The surface at issue on a rosid Replication protein A OB domain-containing protein mixed strands with loops, and hydrophobic side chains with polar ones. An antibody Fv binding there would have to cover the nonpolar groups while supplying hydrogen bonds to any polar groups it shielded from water. All structures and binding outcomes described here were computed, and none was measured in an assay.

Target sequence: MDTSSPAVFVNAELLRMHVGRKVRAVVQVIQSDGEISTGKSTDEHQLSVRGLPHVSLMSYVEVIGIAESDQSIRAEIWTNFGNTFGMSY

Starting Fv: VH: QVQLVQSGAEVKKPGASVKLSCKASGFTFTDYDISWVRQAPGQGLEWMGEINPEYGVTNYAQKFQGRVTITADTSTSTAYMELSSLRSEDTAVYYCAREQDIIFDAPGRQSYVYFDSWGQGTLVTVSS VL: DIQMTQSPSSLSASVGDKVTITCHASQGISNELAWYQQKPGKAPKPLIYAASILQSGVPSRFSGGGSGADYTLTISSLQPEDFATYYCQQSRSWPLTFGQGTKVEIK

In silico complex, binder last:
């Protein structure tokens, strides 16, 4: 099989099982220093995202990237959904 | 009519603290992040930090980390900024501003944040 | 931090002149750029967001352009009310940062 691994959907608890692999996570952004953002995962635990752009605080962002550690993702692709009520087009 | 009305000018001694207020009207206060931006006399604009009023979540510029506290009171639609350990270099006009976040329905759903409404500014003078 | 550098720092111009102000970011910012006008003693006023979109109520003589790391504000025919200081601001990354300003003065 020559297909690359698809992004595996993870939460903060599952991230440790996918280090070095392409993952997909939804995070609510709660803080950033410009290089590393802290997000609340779907399981209510925190994880770090490197390379995420500025978004309004508490926005929901889907991140696709490489799990760098058991608590961090290096973002390659992201989609900003705003808050729950602001997801209409 | 979106408005941000700030508290009046302050004169402080070095080492003191100052707490400024920013009362919002004409919009749903909890729907927008509020930033604080300062401008020293004859100088440019410097972003200090922001708050999400609904959750009380803050993010501060590293320069002000440890000296600035931004809060919000949703019952009065008022944001506050407190700056401690004041120095003469903190003499500036302090603005509150509403963050507008425009998310285009396009690939990546790119977000554009800017300040669409500003308070009138509050002069804080720090002198011995 | 993303550093924003404006050019020129100041300029003198006459009513009717075309004025161009540039803003350089220390990295690409994907059009996450706004322009503000500030008159003495007043708060900044938004002119342009998303690099090129005029804020409601801003005269059409103002326009924004550029991409990547390099952006421009153009005033096609300067009016007396346009003598002010202009700032760019990026929102690509925390912290939000401003250019140092460009003062437009009457010649």

Residues were numbered sequentially along each chain. Each step was compared with the working design, the best so far, beginning with the starting Fv, whose position on the target could not be modelled reliably.

## Step 1: heavy-chain CDR-H2 and CDR-H3

Tyrosine in place of heavy-chain Glu50, leucine in place of Glu99, and threonine in place of both Asp105 and Val113 were disfavored by the calculation. Three acidic groups were removed, but without a dependable pose the result had no structural explanation.

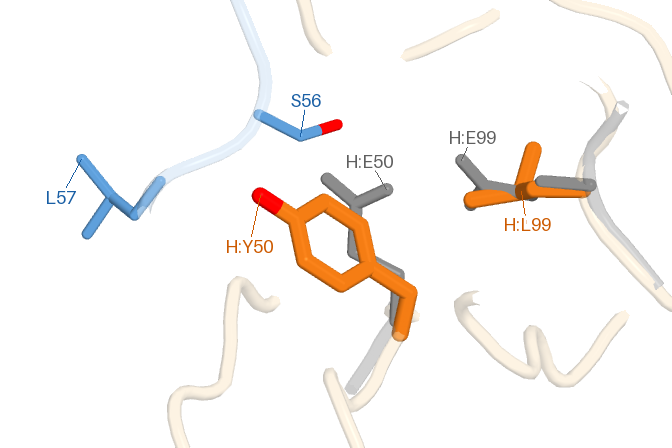
Heavy-chain Tyr50 and Leu99 with target Ser56 and Leu57, the old binder overlaid on the new pose (old side chains gray, new orange, target blue). In every panel, a dashed line is a polar contact in that particular model; a bond that most other predictions lack is treated as absent in the text.

## Step 2: light-chain position 94

Phenylalanine in place of light-chain Trp94 reduced predicted binding. The smaller ring lacked the indole hydrogen-bond donor, but the pose was too uncertain to show whether that mattered.

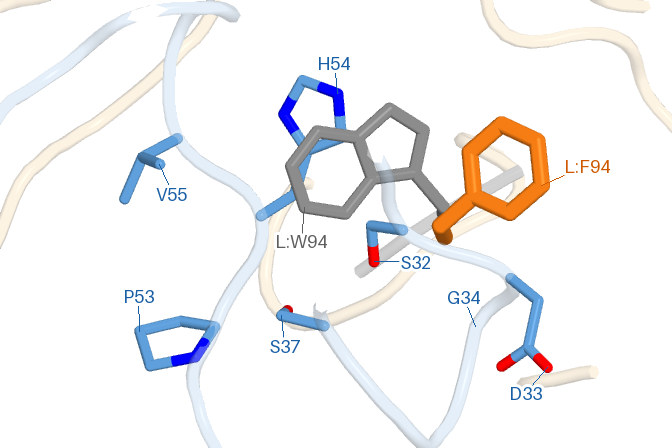
Light-chain Trp94 to phenylalanine, with target Ser32, Ser37 and His54.

## Step 3: both chains

Tryptophan in place of heavy-chain Tyr55 and leucine in place of Arg109, with phenylalanine in place of light-chain Trp94 and tyrosine in place of Leu96, were predicted to weaken binding. Again no trustworthy contacts emerged.

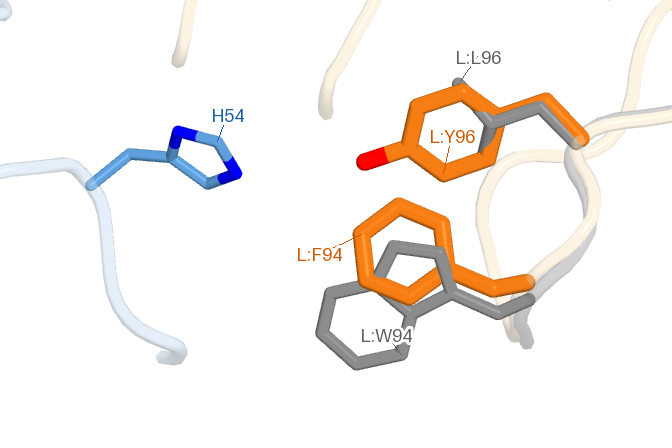
Light-chain Phe94 and Tyr96 with target His54, the old binder overlaid on the new pose.

## Step 4: heavy-chain position 111

With threonine in place of heavy-chain Ser111, predicted binding was reduced. This mutation added a methyl group beside the hydroxyl and left the pose unresolved, so the starting Fv remained the working design.

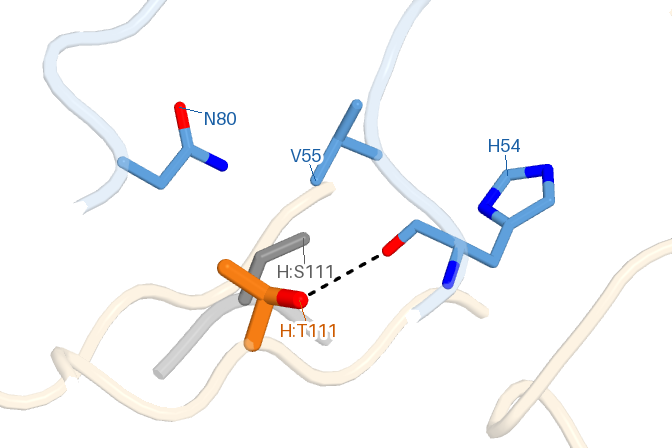
Heavy-chain Ser111 to threonine, with target His54, Val55 and Asn80.

## Step 5: CDR-H2 and CDR-L3

The calculation favored phenylalanine in place of heavy-chain Tyr55 and alanine in place of Asn59, combined with alanine in place of light-chain Ser93 and serine in place of Pro95. A credible pose appeared. Heavy-chain Phe55 rested against target Met58, and Ala59 against target Ser32 and Leu57, while light-chain Ala93 and Ser95 only grazed target His54 and Gly34, respectively. A less polar CDR-H2 plausibly suited the methionine and leucine, although no mutation was isolated. All four entered the working design.

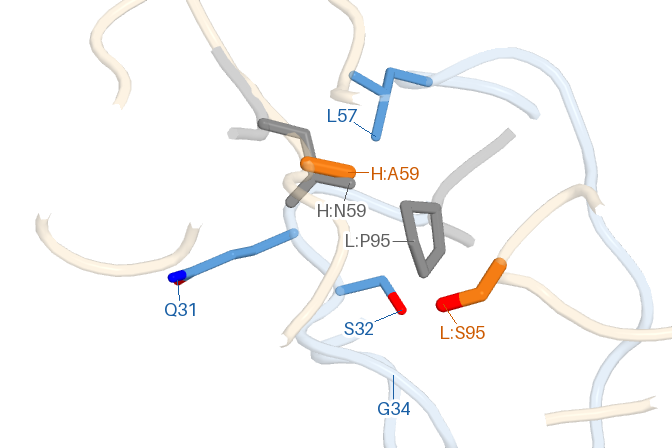
Heavy-chain Ala59 and light-chain Ser95, with target Ser32, Gly34 and Leu57.

## Step 6: heavy-chain position 55

Leucine in place of heavy-chain Phe55 was predicted to weaken binding. Both side chains lay against target Met58, but a flat ring may have matched its sulfur-bearing chain better. Elsewhere, light-chain Arg92 lost its hydrogen bond to the backbone of target Gly51. Phenylalanine was retained.

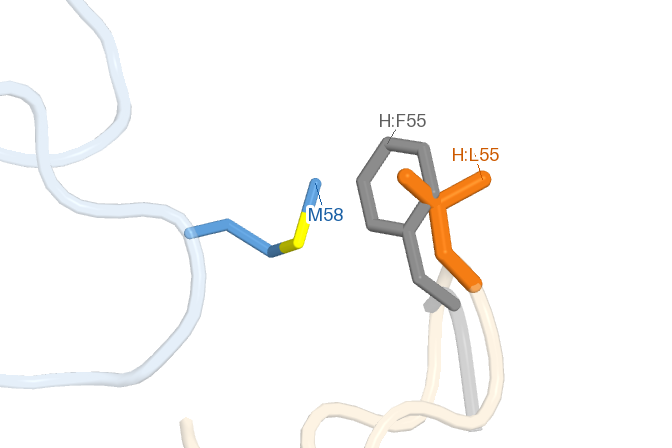
Heavy-chain Phe55 to leucine, with target Met58.

## Step 7: light-chain position 32

Arginine in place of light-chain Glu32 greatly improved predicted binding. Glutamate had scarcely reached target Pro53, whereas the longer arginine lay against it. Heavy-chain Gln110 also gained a hydrogen bond to the backbone of target Trp78, although heavy-chain Ser111 stopped packing against target Asn80. No salt bridge appeared, so better coverage of the proline was a plausible explanation, though the charge reversal may also have contributed. Arg32 was carried forward.

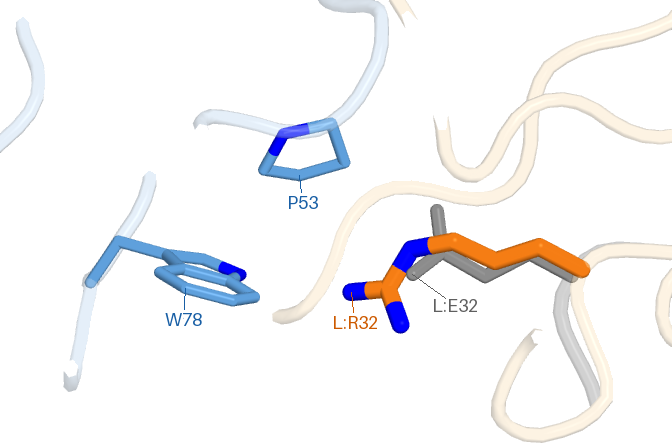
Light-chain Glu32 to arginine, with target Pro53 and Trp78.

## Step 8: CDR-H2 and CDR-L3

Methionine in place of heavy-chain Ile51 and leucine in place of Phe55, with phenylalanine in place of light-chain Trp94 and glycine in place of Ser95, were strongly disfavored by the calculation. Trp94 had covered a broad target patch and hydrogen-bonded to Ser37, Pro53 and His54. Phe94 here lost those bonds and the packing against target Val29, Val55 and Leu57. The adjacent glycine may have loosened the loop, and heavy-chain Leu55 had already been disfavored alone.

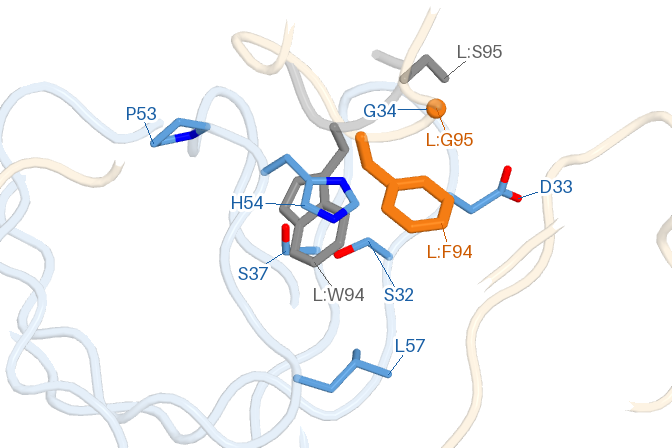
Light-chain Phe94 and Gly95, with target Ser37, His54 and Leu57.

## Step 9: both chains

Predicted binding fell sharply with alanine in place of heavy-chain Glu50, threonine in place of both Ser111 and Val113, and histidine in place of light-chain Trp94. Ala50 could not keep glutamate's hydrogen bond to target His54, and the smaller, more polar His94 packed only against target Ser32. Light-chain Arg32 also left target Pro53. A new bond from heavy-chain Thr113 to the backbone of target His54 apparently did not compensate.

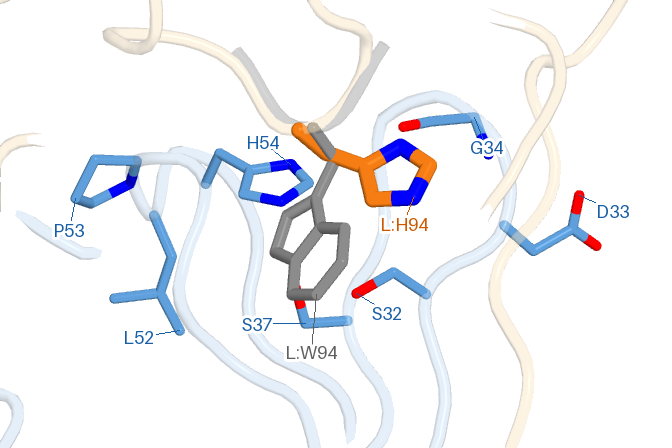
Light-chain Trp94 to histidine, with target Ser32, Ser37 and His54.

## Step 10: both chains

Arginine in place of heavy-chain Thr58, lysine in place of Arg109, alanine in place of Ser111 and leucine in place of light-chain Trp94 greatly reduced predicted binding. The pose shifted. Arg109 had packed against target Thr79 and hydrogen-bonded to the Asn80 backbone, whereas lysine made no lasting contact despite its equal charge. Ala111 gave up serine's bond to target Asn80, and light-chain Leu94 missed the target's Val29, Val55 and Leu57. The damage could not be assigned to one mutation.

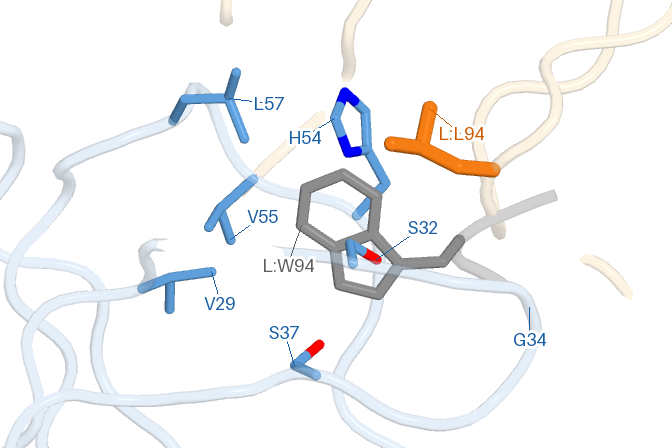
Light-chain Trp94 to leucine, with target Val29, Val55 and Leu57.

## Step 11: CDR-H3 and CDR-L3

Serine in place of heavy-chain Phe104 and histidine in place of Gly108, with phenylalanine in place of light-chain Trp94 and valine in place of Leu96, were predicted to strengthen binding. Unlike in step 8, Phe94 preserved tryptophan's packing against target Val29, Ser32, Gly34, His54, Val55 and Leu57, and its backbone bond to His54. The lost bonds to target Ser37 and Pro53 thus seemed dispensable in this setting. Val96 still met target His54, while heavy-chain positions 104 and 108 remained detached or marginal. The contacts did not explain the gain. All four mutations joined the working design.

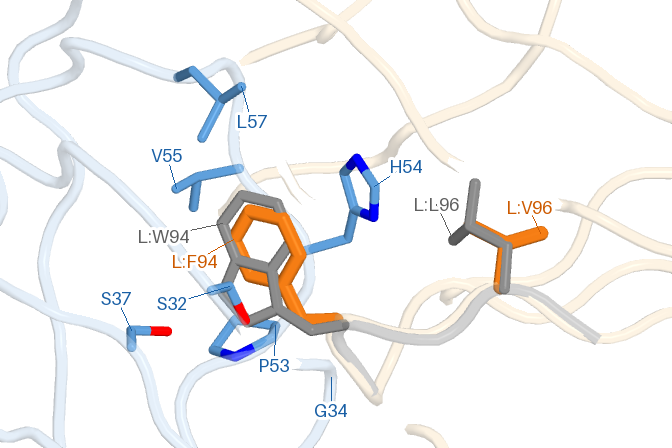
Light-chain Phe94 and Val96, with target His54, Val55 and Leu57.

## Step 12: both chains

The calculation strongly disfavored asparagine in place of heavy-chain Phe55, threonine in place of Asp101, phenylalanine in place of Val113 and glycine in place of light-chain Arg92. Asp101 had bonded to target Asn80 and to both the backbone and side chain of Ser56; threonine kept only the last. Gly92 lost arginine's bond to the target Gly51 backbone and its packing against Trp78. These losses probably outweighed new backbone bonds from CDR-L3.

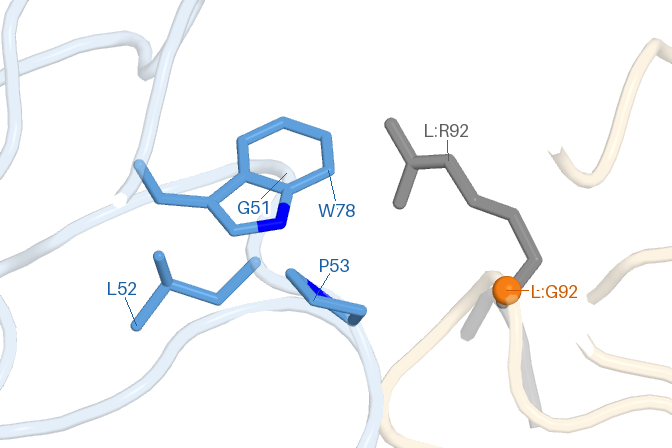
Light-chain Arg92 to glycine, with target Gly51, Pro53 and Trp78.

## Step 13: CDR-H2 and CDR-H3

With threonine in place of heavy-chain Val57, phenylalanine in place of both Ala59 and Ile103, and leucine in place of Val113, predicted binding was much reduced. The pose became unreliable. Val57 had nestled against target Ile30, Leu57 and Met58, a poor setting for a hydroxyl, and the other mutations enlarged side chains already touching the target. Either polarity or crowding could have been responsible.

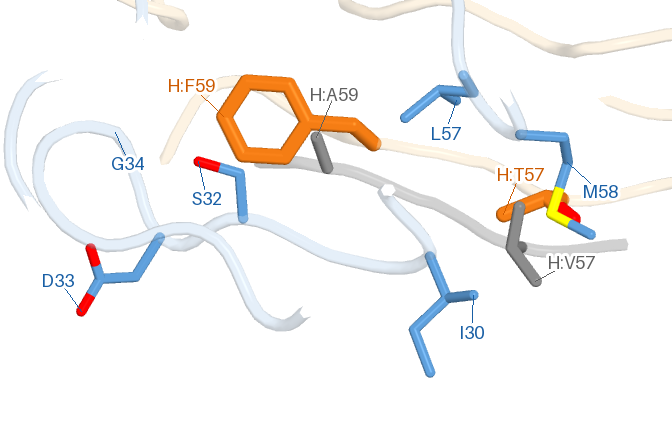
Heavy-chain Phe59 and Thr57, with target Ile30, Ser32, Leu57 and Met58.

## Step 14: CDR-H3 and CDR-L3

Histidine in place of heavy-chain Arg109, phenylalanine in place of Gln110, tyrosine in place of Val113 and glutamine in place of light-chain Arg92 were predicted to weaken binding greatly. His109 lost arginine's hold on target Thr79, Asn80 and Phe81, Phe110 lost glutamine's bonds to target Trp78, and Gln92 no longer bonded to target Gly51. Broader packing by Tyr113 apparently could not replace these polar links.

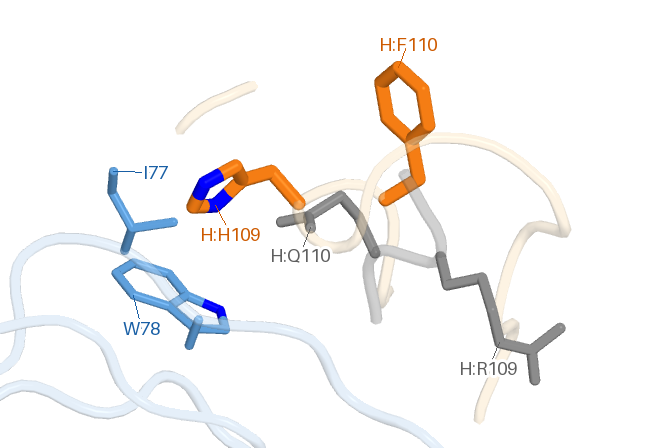
Heavy-chain His109 and Phe110 with target Ile77 and Trp78, the old binder overlaid on the new pose.

## Step 15: both chains

Tyrosine in place of heavy-chain Phe55, serine in place of Ala59, glycine in place of Asp101 and arginine in place of light-chain Ser95 markedly reduced predicted binding. Gly101 lost all of aspartate's bonds to target Ser56 and Asn80, probably a major cost. Heavy-chain Ser59 gained a bond to the backbone of target Ser32, but heavy-chain Tyr60 lost its own. Light-chain Arg95 only brushed target Gly34, against which serine had packed.

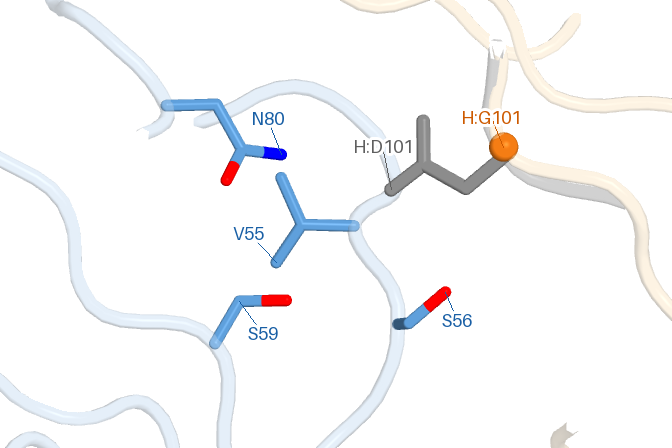
Heavy-chain Asp101 to glycine, with target Ser56 and Asn80.

## Step 16: heavy-chain position 106

Serine in place of heavy-chain Ala106 left predicted binding essentially unchanged. Neither residue made a persistent target contact, consistent with the neutral result, and alanine was kept.

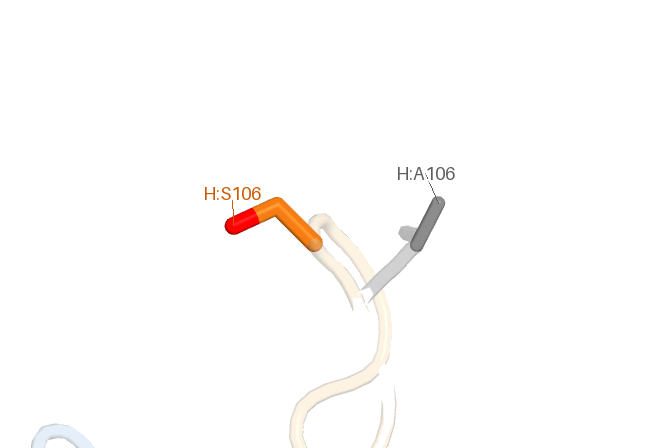
Heavy-chain Ala106 to serine, with no target residue close enough to draw.

## The resulting design

The working design from step 11 was the best overall, with a confidently modelled interface and far better predicted binding than the starting Fv. It carried heavy-chain Phe55, Ala59, Ser104 and His108, and light-chain Arg32, Ala93, Phe94, Ser95 and Val96.

Final Fv: VH: QVQLVQSGAEVKKPGASVKLSCKASGFTFTDYDISWVRQAPGQGLEWMGEINPEFGVTAYAQKFQGRVTITADTSTSTAYMELSSLRSEDTAVYYCAREQDIISDAPHRQSYVYFDSWGQGTLVTVSS VL: DIQMTQSPSSLSASVGDKVTITCHASQGISNRLAWYQQKPGKAPKPLIYAASILQSGVPSRFSGGGSGADYTLTISSLQPEDFATYYCQQSRAFSVTFGQGTKVEIK

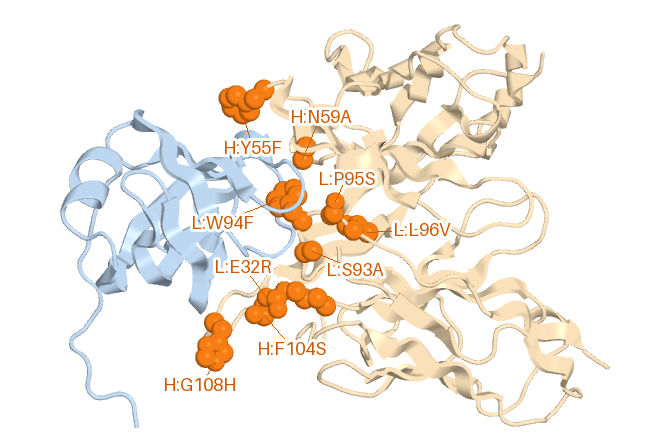
The final complex, with the target pale blue, the binder pale orange and side chains differing from the start as orange spheres.

The predictions favored a binder that enclosed the target loop from Gly51 to Leu57 and gripped the strands beside it. Favored packing came from light-chain arginine at 32 against target Pro53, light-chain phenylalanine or tryptophan at 94 across target Val29, Val55 and Leu57, and heavy-chain phenylalanine at 55 against target Met58. Compact, nonpolar heavy-chain Val57 and Ala59 covered target Leu57.

The favored polar partners were heavy-chain Glu50, Glu99 and Asp101 for target His54, Ser56 and Asn80; heavy-chain Arg109, Gln110 and Ser111 for the target strand from Trp78 to Phe81; and light-chain Arg92 for the target Gly51 backbone. The predictions argued against removing these partners, placing leucine or histidine at light-chain 94, or enlarging heavy-chain 59 and 113, although those changes were tested only in combinations. Leucine at heavy-chain 55 was disfavored even alone.